# Editing a minibinder against a DUF1828 domain-containing protein

The target, a DUF1828 domain-containing protein from Bacteroidales: MGWIDNRIAEYYQWQKDNTAIREDKGTGWFSVSTPFVGVLNDNIEIFVKKESETKILLSDDGETIEKLFLSGVDVLRSQKRKDYMQKVANNFGIKITPEGEIVTESNGADFARKMHNFMSAISSISDMSRLSNNK

The starting binder, our first reference: QEEFDLEDDRFKRKARNLEVLRDKAEELSEPFVREFDELFDEFQRNGLTDEIREAVRQFAKKIREALQ

Structure prediction before any mutation:
């Protein structure tokens, strides 16, 4: 009865132990380094700022699309790749700016769900580097 | 107690990201590595200006075509 509950608790503790938070004082931004893997096997790092009690911004600071570009996948200059990214954005409730920044926003109460979906979207978009070899 | 400088962090991230192109250039040839090294030196002196960003884009495209 307890073995699976204990293993799941270990997984949550591992995530907690491998998440690092840093503050850029004076700007209101925080960096959150996570154990989840994105482009080029780099850990996903996100940036968070509280605008108000009901508005929290999440951003990848443009890293995902930049890394894809450097790996040979220019998603902003391919309509097929842009269409795929828009499908990911719709599925996970995130937005991609014209400059290539991946963003979303939380009302506070939904932060955990929004952050989970945000990291899932980044991971899904990051997988495009594995598809670049085939035209 | 954990603090960071977002702008310095951005510069360091850009430098690390550019190393991807060096790894690919090493797989191809010494002329490609030499071209990267010149571009990287410009980036370190000037940051990622519009001119350097375009040069990086063109170099990345050249690498991609050579690897096909």
């Amino acid at each position: 009865m307890g073995w699976i509950d204990n293993r799941i608790a270990e997984y949550y503790q591992w995530q907690k132990d491998n998440t690092a938070i840093r503050e850029d004082k004076g700007t209101g931004w925080f960096s959150v380094s996570t154990p989840f893997v994105g482009v080029l096997n780099d850990n996903i790092e996100i940036f968070v700022k509280k605008e108000s009690e009901t508005k929290i911004l999440l951003s990848d600071d443009g890293e995902t699309i930049e890394k894809l570009f450097l790996s040979g996948v220019d998603v902003l200059r391919s309509q097929k790749r842009k269409d795929y990214m828009q499908k990911v954005a719709n599925n996970f409730g995130i937005k991609i700016t014209p400059e290539g920044e991946i963003v979303t926003e939380s009302n506070g109460a939904d932060f955990a769900r929004k952050m989970h979906n945000f990291m899932s979207a980044i991971s899904s978009i990051s997988d495009m580097s594995r598809l670049s070899n085939n035209k | 107690q954990e603090e960071f400088d977002l702008e310095d962090d951005r510069f360091k991230r850009k430098a690390r990201n550019l190393e991807v192109l060096r790894d690919k250039a090493e797989e191809l040839s010494e002329p490609f590595v030499r071209e990267f090294d010149e571009l990287f030196d410009e980036f370190q002196r000037n940051g990622l200006t519009d001119e350097i960003r375009e040069a990086v884009r063109q170099f990345a495209k050249k690498i991609r075509e050579a690897l096909q």

Every structure and binding effect here is computed rather than measured.

## Arginine 13 to glutamine, leucine 21 to isoleucine, alanine 60 to valine

With these edits to the binder, is binding stronger or weaker?

Prediction: Neither; about equal, so the reference stays.

In the binder's first helix, Arg13 lies against target Phe47 and forms salt bridges with Asp61 and Glu63. The mutant docks differently: neutral Gln13 meets target Asp42 and hydrogen-bonds to Asn43's backbone. Ile21 keeps target Leu70, while Val60, in the third helix, touches Glu66 as well as Phe69. These contacts may offset the lost bridges.

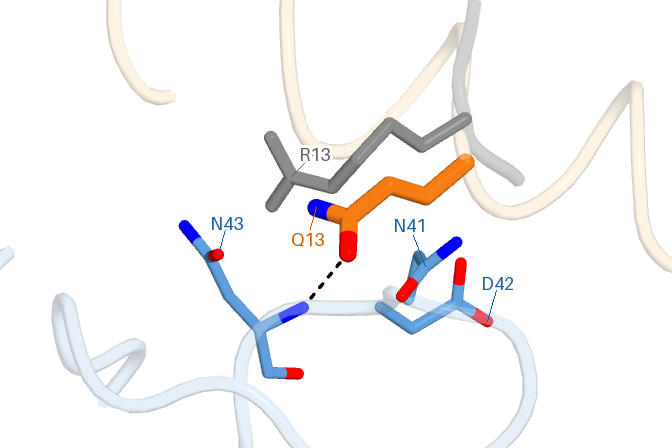
Arginine 13 to glutamine near target Asp42 and Asn43, overlaid in the new pose, with the old side chain gray, the new orange and target residues blue. Here and below, any dashes link polar atoms that lie close in one sampled model; only those that persist from model to model count as bonds in the text.

## Phenylalanine 4 to leucine, arginine 13 to histidine, leucine 18 to valine

Would these edits be worth keeping?

Prediction: No, binding declines.

Phe4, in the binder's opening loop, nestles among target Arg22, Glu23, Asp24, Ser31 and Phe47, while Leu18 only grazes Leu70. The mutant has no reliable placement, perhaps because leucine fills less space and mostly neutral histidine cannot replace Arg13's salt bridges.

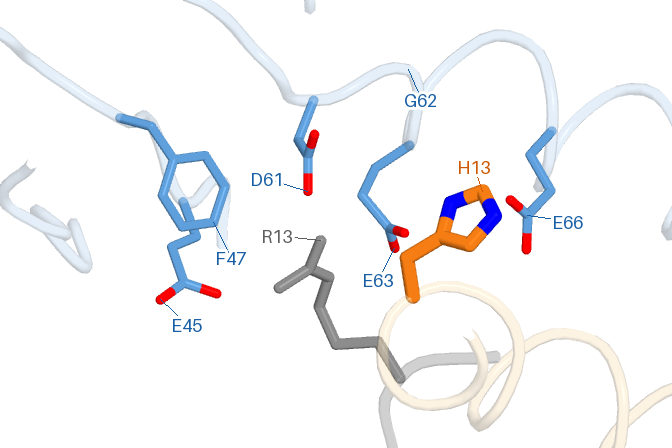
Arginine 13 to histidine in the reference pose, near target Asp61 and Glu63.

## Leucine 6 to isoleucine, valine 56 to glycine

Does this pair strengthen or weaken binding?

Prediction: It weakens it.

Binder Leu6 rests on target Asp24 and Phe47; Val56 skims Phe69 and Leu70. No dependable complex emerges. Isoleucine's branching may fit poorly, or flexible glycine may loosen the third helix.

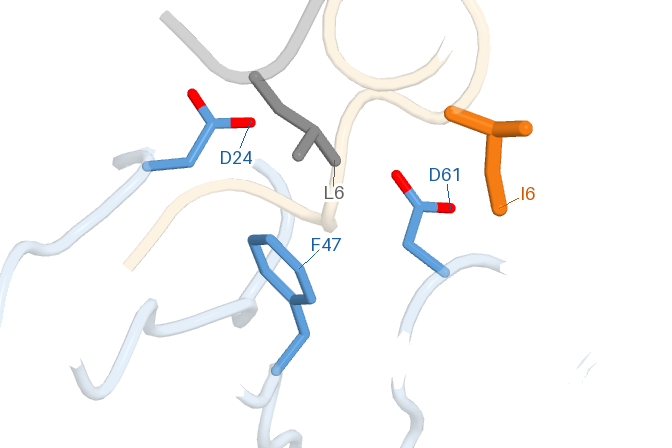
Leucine 6 to isoleucine in the reference pose, near target Asp24 and Phe47.

## Aspartate 9 to serine, arginine 10 to methionine

Do these edits damage binding?

Prediction: They do; binding suffers.

Binder Asp9 pairs with target Arg22, despite nearby Glu45, and binder Arg10 pairs with target Asp61. Neutral replacements cannot form these salt bridges, which may explain the uncertain docking.

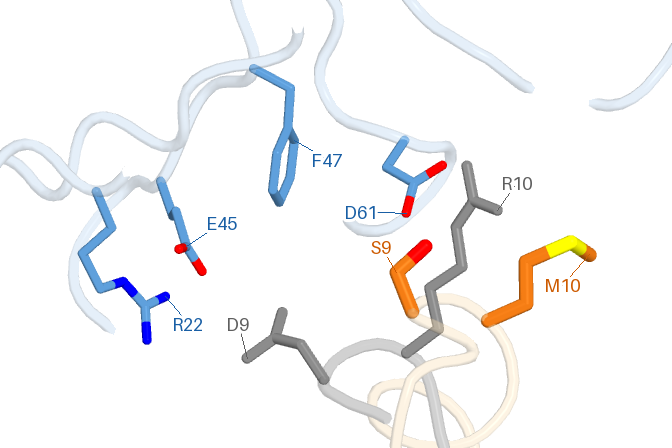
Aspartate 9 to serine and arginine 10 to methionine in the reference pose, near target Arg22 and Asp61.

## Leucine 6 to lysine, arginine 13 to asparagine

In what direction, if any, does binding move?

Prediction: Downward.

The mutant finds no convincing position. Lysine brings charge to a spot beside the target's hydrophobic Phe47, while short, neutral asparagine probably loses Arg13's hold on target Asp61 and Glu63.

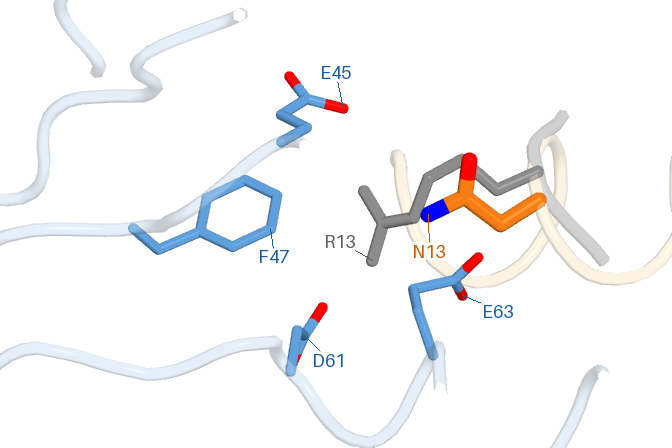
Arginine 13 to asparagine in the reference pose, near target Asp61 and Glu63.

## Glutamate 3 to histidine, valine 56 to tryptophan

What is the effect on binding?

Prediction: Negative.

Histidine lacks the negative charge that pairs binder Glu3 with target Lys25, and tryptophan may crowd the space near target Phe69 and Leu70. With the docking unresolved, either could be responsible.

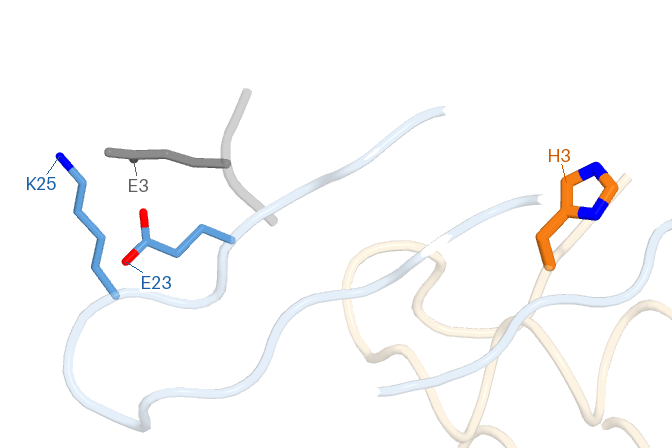
Glutamate 3 to histidine in the reference pose, near target Lys25.

## Glutamate 3 to aspartate, arginine 13 to tryptophan

Is this mutant's binding stronger or weaker?

Prediction: Weaker.

Aspartate keeps its charge but has less reach toward target Lys25. Tryptophan could cover target Phe47 but offers the neighbouring acids no counter-charge. Both explanations are tentative, since the binder's placement is unclear.

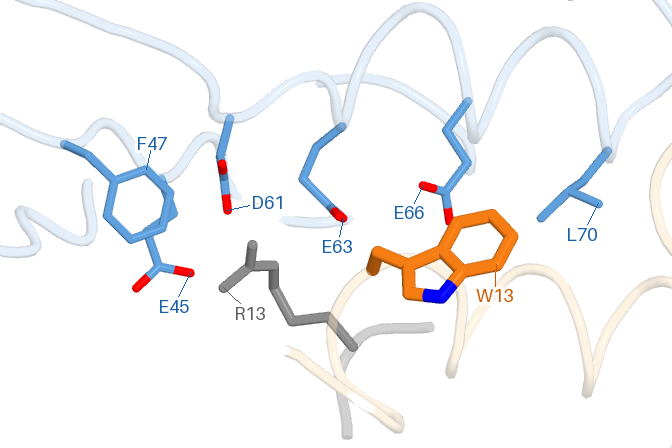
Arginine 13 to tryptophan in the reference pose, near target Phe47 and Glu63.

## Arginine 13 to tyrosine, lysine 14 to asparagine, arginine 57 to glutamate

Is this combination worth adopting?

Prediction: No, binding falls.

Binder Lys14 bridges to target Glu63 and Glu66, so editing it alongside Arg13 strips positive charge from opposite an acidic patch. Binder Arg57 rests on target Phe69 and Arg77. Glutamate might suit Arg77 better, but no credible complex appears to show it.

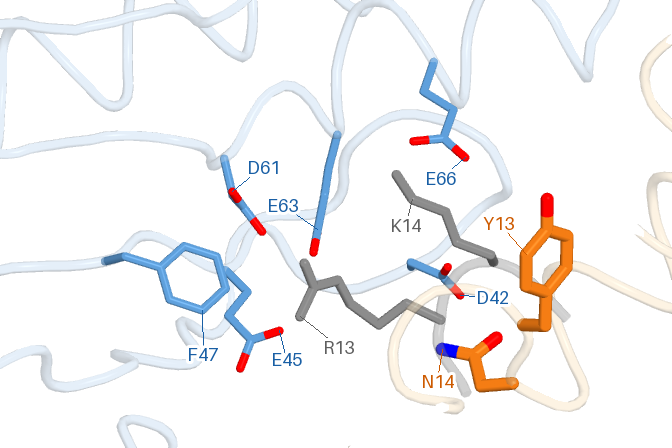
Arginine 13 to tyrosine and lysine 14 to asparagine, near target Glu63 and Glu66.

## Arginine 13 to glutamate, valine 20 to alanine, leucine 21 to valine

Do these edits strengthen or weaken binding?

Prediction: They weaken it.

Glutamate would face like charges on target Asp61 and Glu63. The other edits shrink the binder's hydrophobic contacts with target Leu40 and Leu70. Repulsion and poorer packing could both underlie the ill-defined pose.

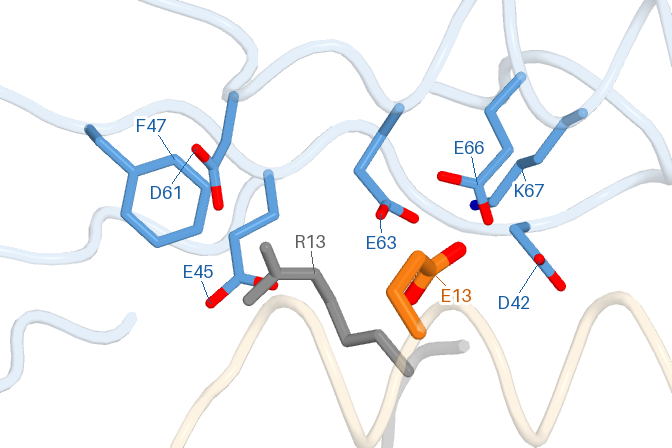
Arginine 13 to glutamate in the reference pose, near target Asp61 and Glu63.

## Glutamate 2 to proline, aspartate 23 to arginine

Does this pair harm binding?

Prediction: It does; binding suffers.

Binder Glu2 leans on target Arg22, whereas binder Asp23 has no lasting partner. The edits stiffen the loop and make the binder more positive, but these contacts do not explain why the docking becomes doubtful.

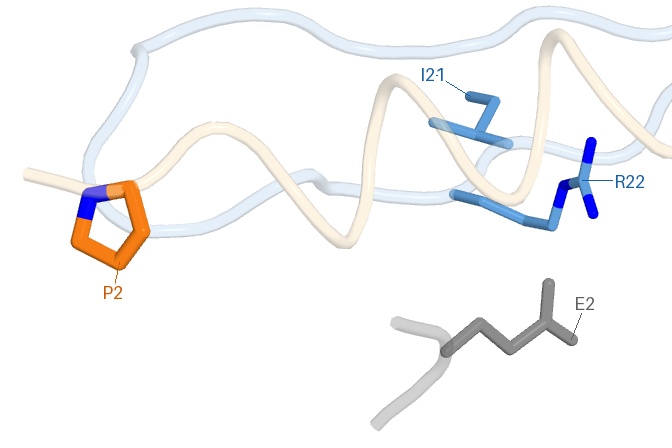
Glutamate 2 to proline in the reference pose, near target Ile21 and Arg22.

## Aspartate 5 to leucine, arginine 10 to threonine, glutamate 54 to aspartate

Which way, if any, does binding move?

Prediction: Downward.

Binder Asp5 and Glu54 only brush target Asp24 and Arg77, respectively. Losing Arg10's salt bridge to target Asp61 seems the likelier cause, though the mutant gives no trustworthy structure to inspect.

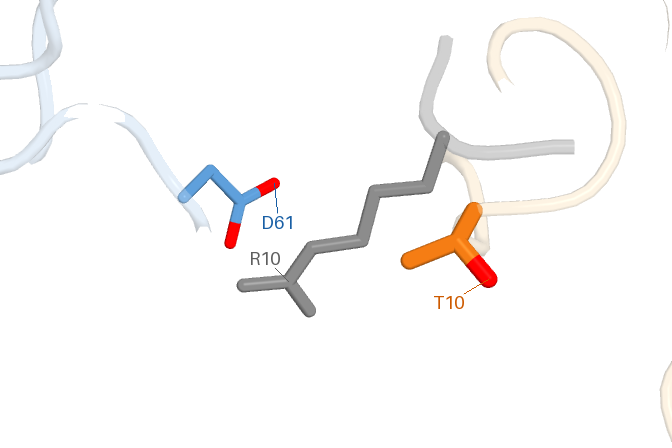
Arginine 10 to threonine in the reference pose, near target Asp61.

## Glutamate 2 to valine, asparagine 17 to tyrosine

How is binding affected?

Prediction: Neutral, so the reference stays.

Binder Asn17 hydrogen-bonds to target Glu63 and Glu66 and touches Lys67 and Leu70. The mutant sits differently, with Tyr17 against target Leu40 and Lys67, and Val2 free of steady contact. Aromatic packing may compensate for the missing hydrogen bonds.

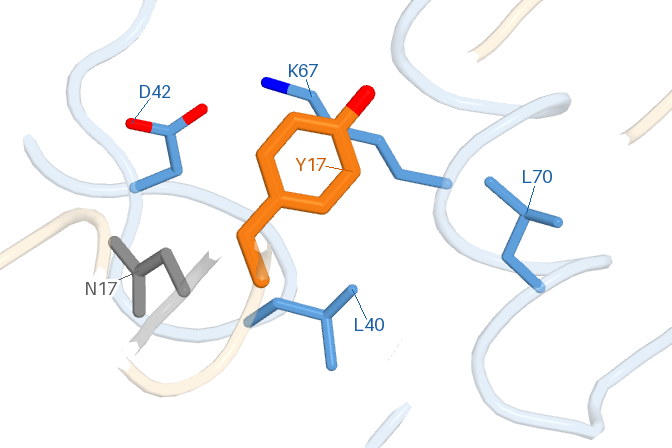
Asparagine 17 to tyrosine near target Leu40 and Lys67, overlaid in the new pose.

## Glutamate 2 to serine, lysine 14 to methionine

Is binding stronger or weaker with this pair?

Prediction: Weaker.

Serine shortens the side chain beside target Arg22, and methionine cannot form Lys14's salt bridges to target Glu63 and Glu66. The pose is unreliable, and neither edit can be singled out.

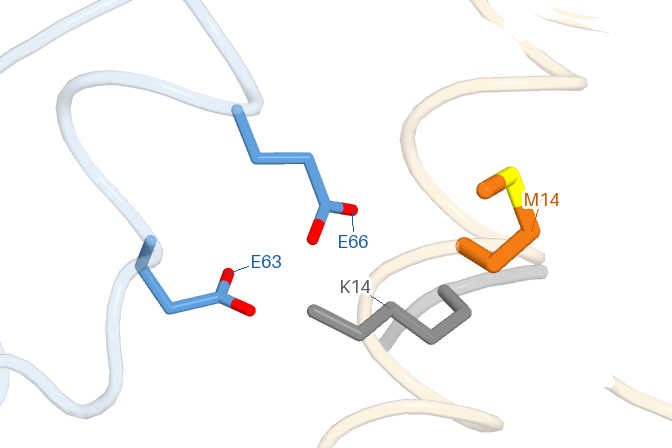
Lysine 14 to methionine in the reference pose, near target Glu63 and Glu66.

## Leucine 28 to isoleucine, arginine 64 to histidine

Would these edits be worth keeping?

Prediction: Yes, binding improves greatly, and this mutant becomes the reference.

In the binder's third helix, Arg64 touches target Gly72 and hydrogen-bonds to its backbone. His64 keeps both interactions, adds a hydrogen bond to Leu70's backbone and lies against Ser71. Its compact ring seems well suited to the end of this target helix. Binder Phe4 also gains target Phe30. Position 28 makes no steady contact either way, but could contribute through the fold.

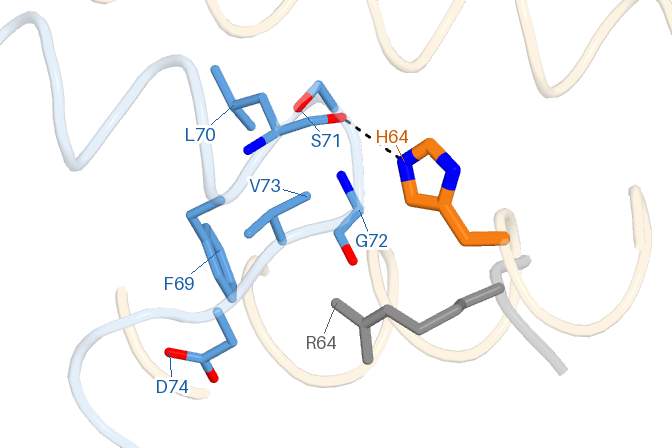
Arginine 64 to histidine, near target Leu70, Ser71 and Gly72.

## Glutamate 3 to tryptophan, arginine 10 to glycine

Does this pair strengthen or weaken binding?

Prediction: It weakens it greatly.

Neither replacement can maintain the salt bridges to target Lys25 and Asp61, and glycine may also destabilize the binder's first helix. No well-defined complex results.

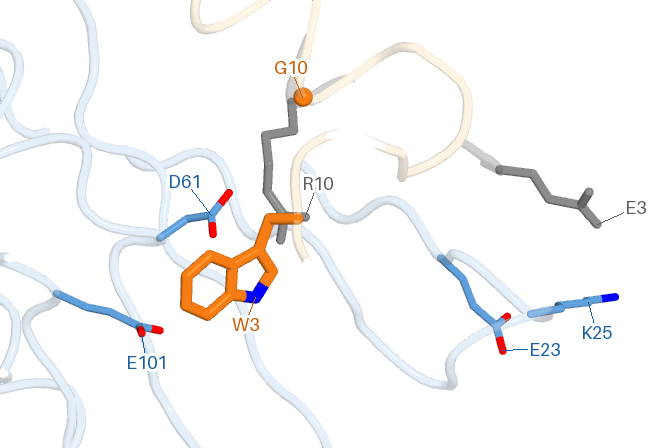
Glutamate 3 to tryptophan and arginine 10 to glycine in the reference pose, near target Lys25 and Asp61.

## Lysine 14 to methionine, aspartate 50 to proline

Do these edits damage binding?

Prediction: They don't; binding improves, making this the new reference.

Met14 gives up the bridges to target Glu63 and Glu66, only grazing the latter. However, binder Arg53 now pairs with Glu66, Asn17 gains target Leu70, and Lys24 hydrogen-bonds to target Ser71's backbone. Position 50 stays off the interface, where proline may steady the third helix's start. Met14 fared worse earlier, so its effect may depend on the accompanying edits.

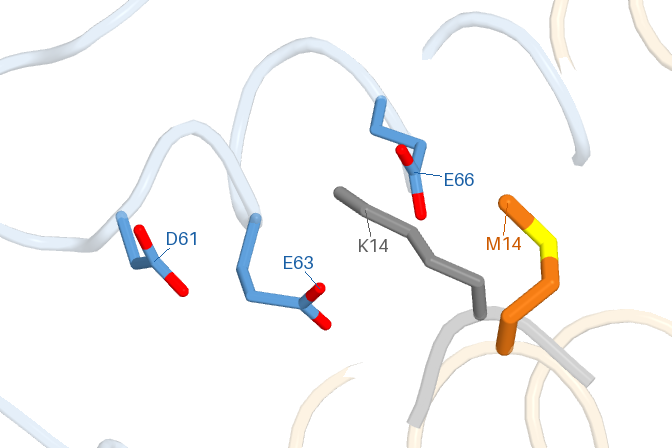
Lysine 14 to methionine, near target Glu63 and Glu66.

## Glutamate 2 to methionine, valine 20 to alanine

In what direction, if any, does binding move?

Prediction: Downward.

Met2 retains this position's backbone hydrogen bond to target Glu23 and adds contact with Arg22, but Ala20 loses target Leu40. Binder Asn17 and Lys24 lose hydrogen bonds to target Glu66 and Ser71, while Ala60 shifts from target Phe69 to Leu70. A new bridge from binder Arg57 to target Glu66 apparently cannot compensate.

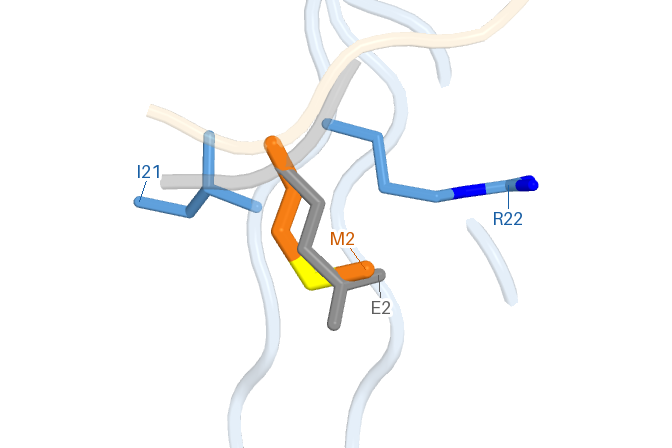
Glutamate 2 to methionine, near target Ile21 and Arg22.

## Glutamate 2 to proline, lysine 12 to tyrosine, glutamate 19 to arginine

What is the effect on binding?

Prediction: Positive; this mutant becomes the reference.

Pro2 preserves the backbone bond to target Glu23 and may hold the loop in shape, although it appeared in a poorer mutant earlier. Positions 12 and 19 have no steady partners before or after. Binder Leu6 and Asn17 lose packing against target Asp24 and Leu70, respectively, so the contacts do not explain the gain.

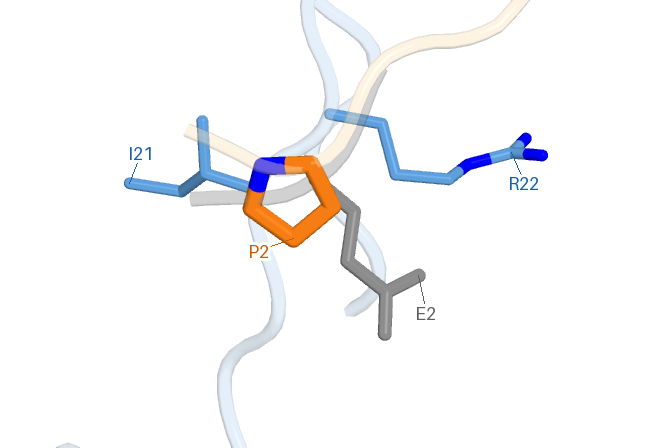
Glutamate 2 to proline, near target Ile21 and Arg22.

## Proline 2 to threonine, alanine 60 to valine

Is this mutant's binding stronger or weaker?

Prediction: Much weaker, so the reference stays.

Thr2 keeps the bond to target Glu23, and binder Leu6 regains Asp24. Val60 touches target Leu70 as well as Phe69, but binder Lys24, Lys61 and His64 lose contacts with target Ser71, Phe69 and Leu70, respectively. Valine may wedge this region apart, though it was tolerated earlier in a different pose, and a more flexible loop could also matter.

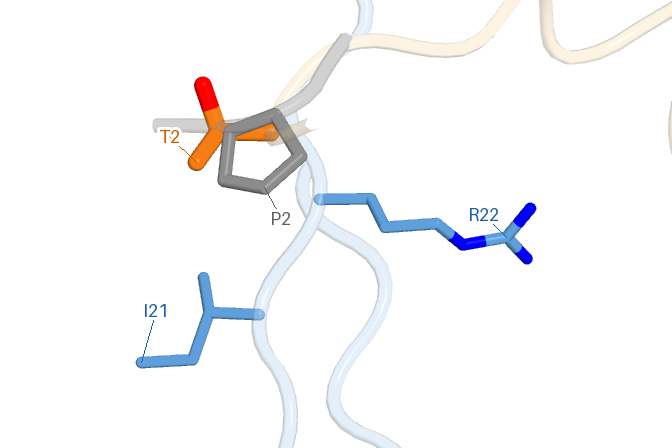
Proline 2 to threonine, near target Ile21 and Arg22.

## What this target wants from a binder

The best design carries Pro2, Tyr12, Met14, Arg19, Ile28, Pro50 and His64, and is predicted to bind far better than the start.

Its sequence: QPEFDLEDDRFYRMARNLRVLRDKAEEISEPFVREFDELFDEFQRNGLTPEIREAVRQFAKKIHEALQ

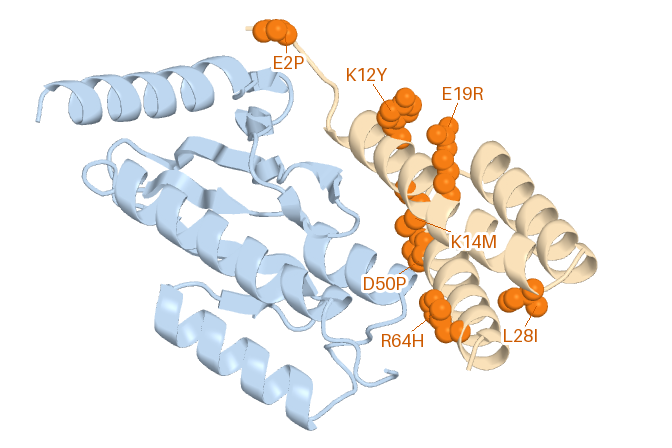
The final complex, with the target pale blue, the binder pale orange and the changed side chains as orange spheres.

The predictions favor an opening loop that bonds through its backbone to target Glu23, with acidic Glu3 facing Lys25 and aromatic Phe4 and hydrophobic Leu6 covering Phe47. In the binder's first helix, they favor Asp9 opposite target Arg22, and long, positive Arg10 and Arg13 at the acidic patch of Asp61 and Glu63. Polar Asn17 bonds to target Glu63 and Glu66, hydrophobic Val20 and Leu21 meet Leu40 and Leu70, and Lys24 reaches Ser71's backbone.

In the binder's third helix, the favored arrangement has positive Arg53 at target Glu66, small Ala60 against Phe69, and compact, hydrogen-bonding His64 at the backbone of Leu70 and Gly72.

The predictions discourage removing charge at binder positions 3 and 10, shrinking Val20, and enlarging Ala60 in this pose. Mutants lacking Arg13 at best break even, whereas Lys14 can be spared in a suitable setting. Since every mutant combines edits, these preferences remain inferences about individual positions.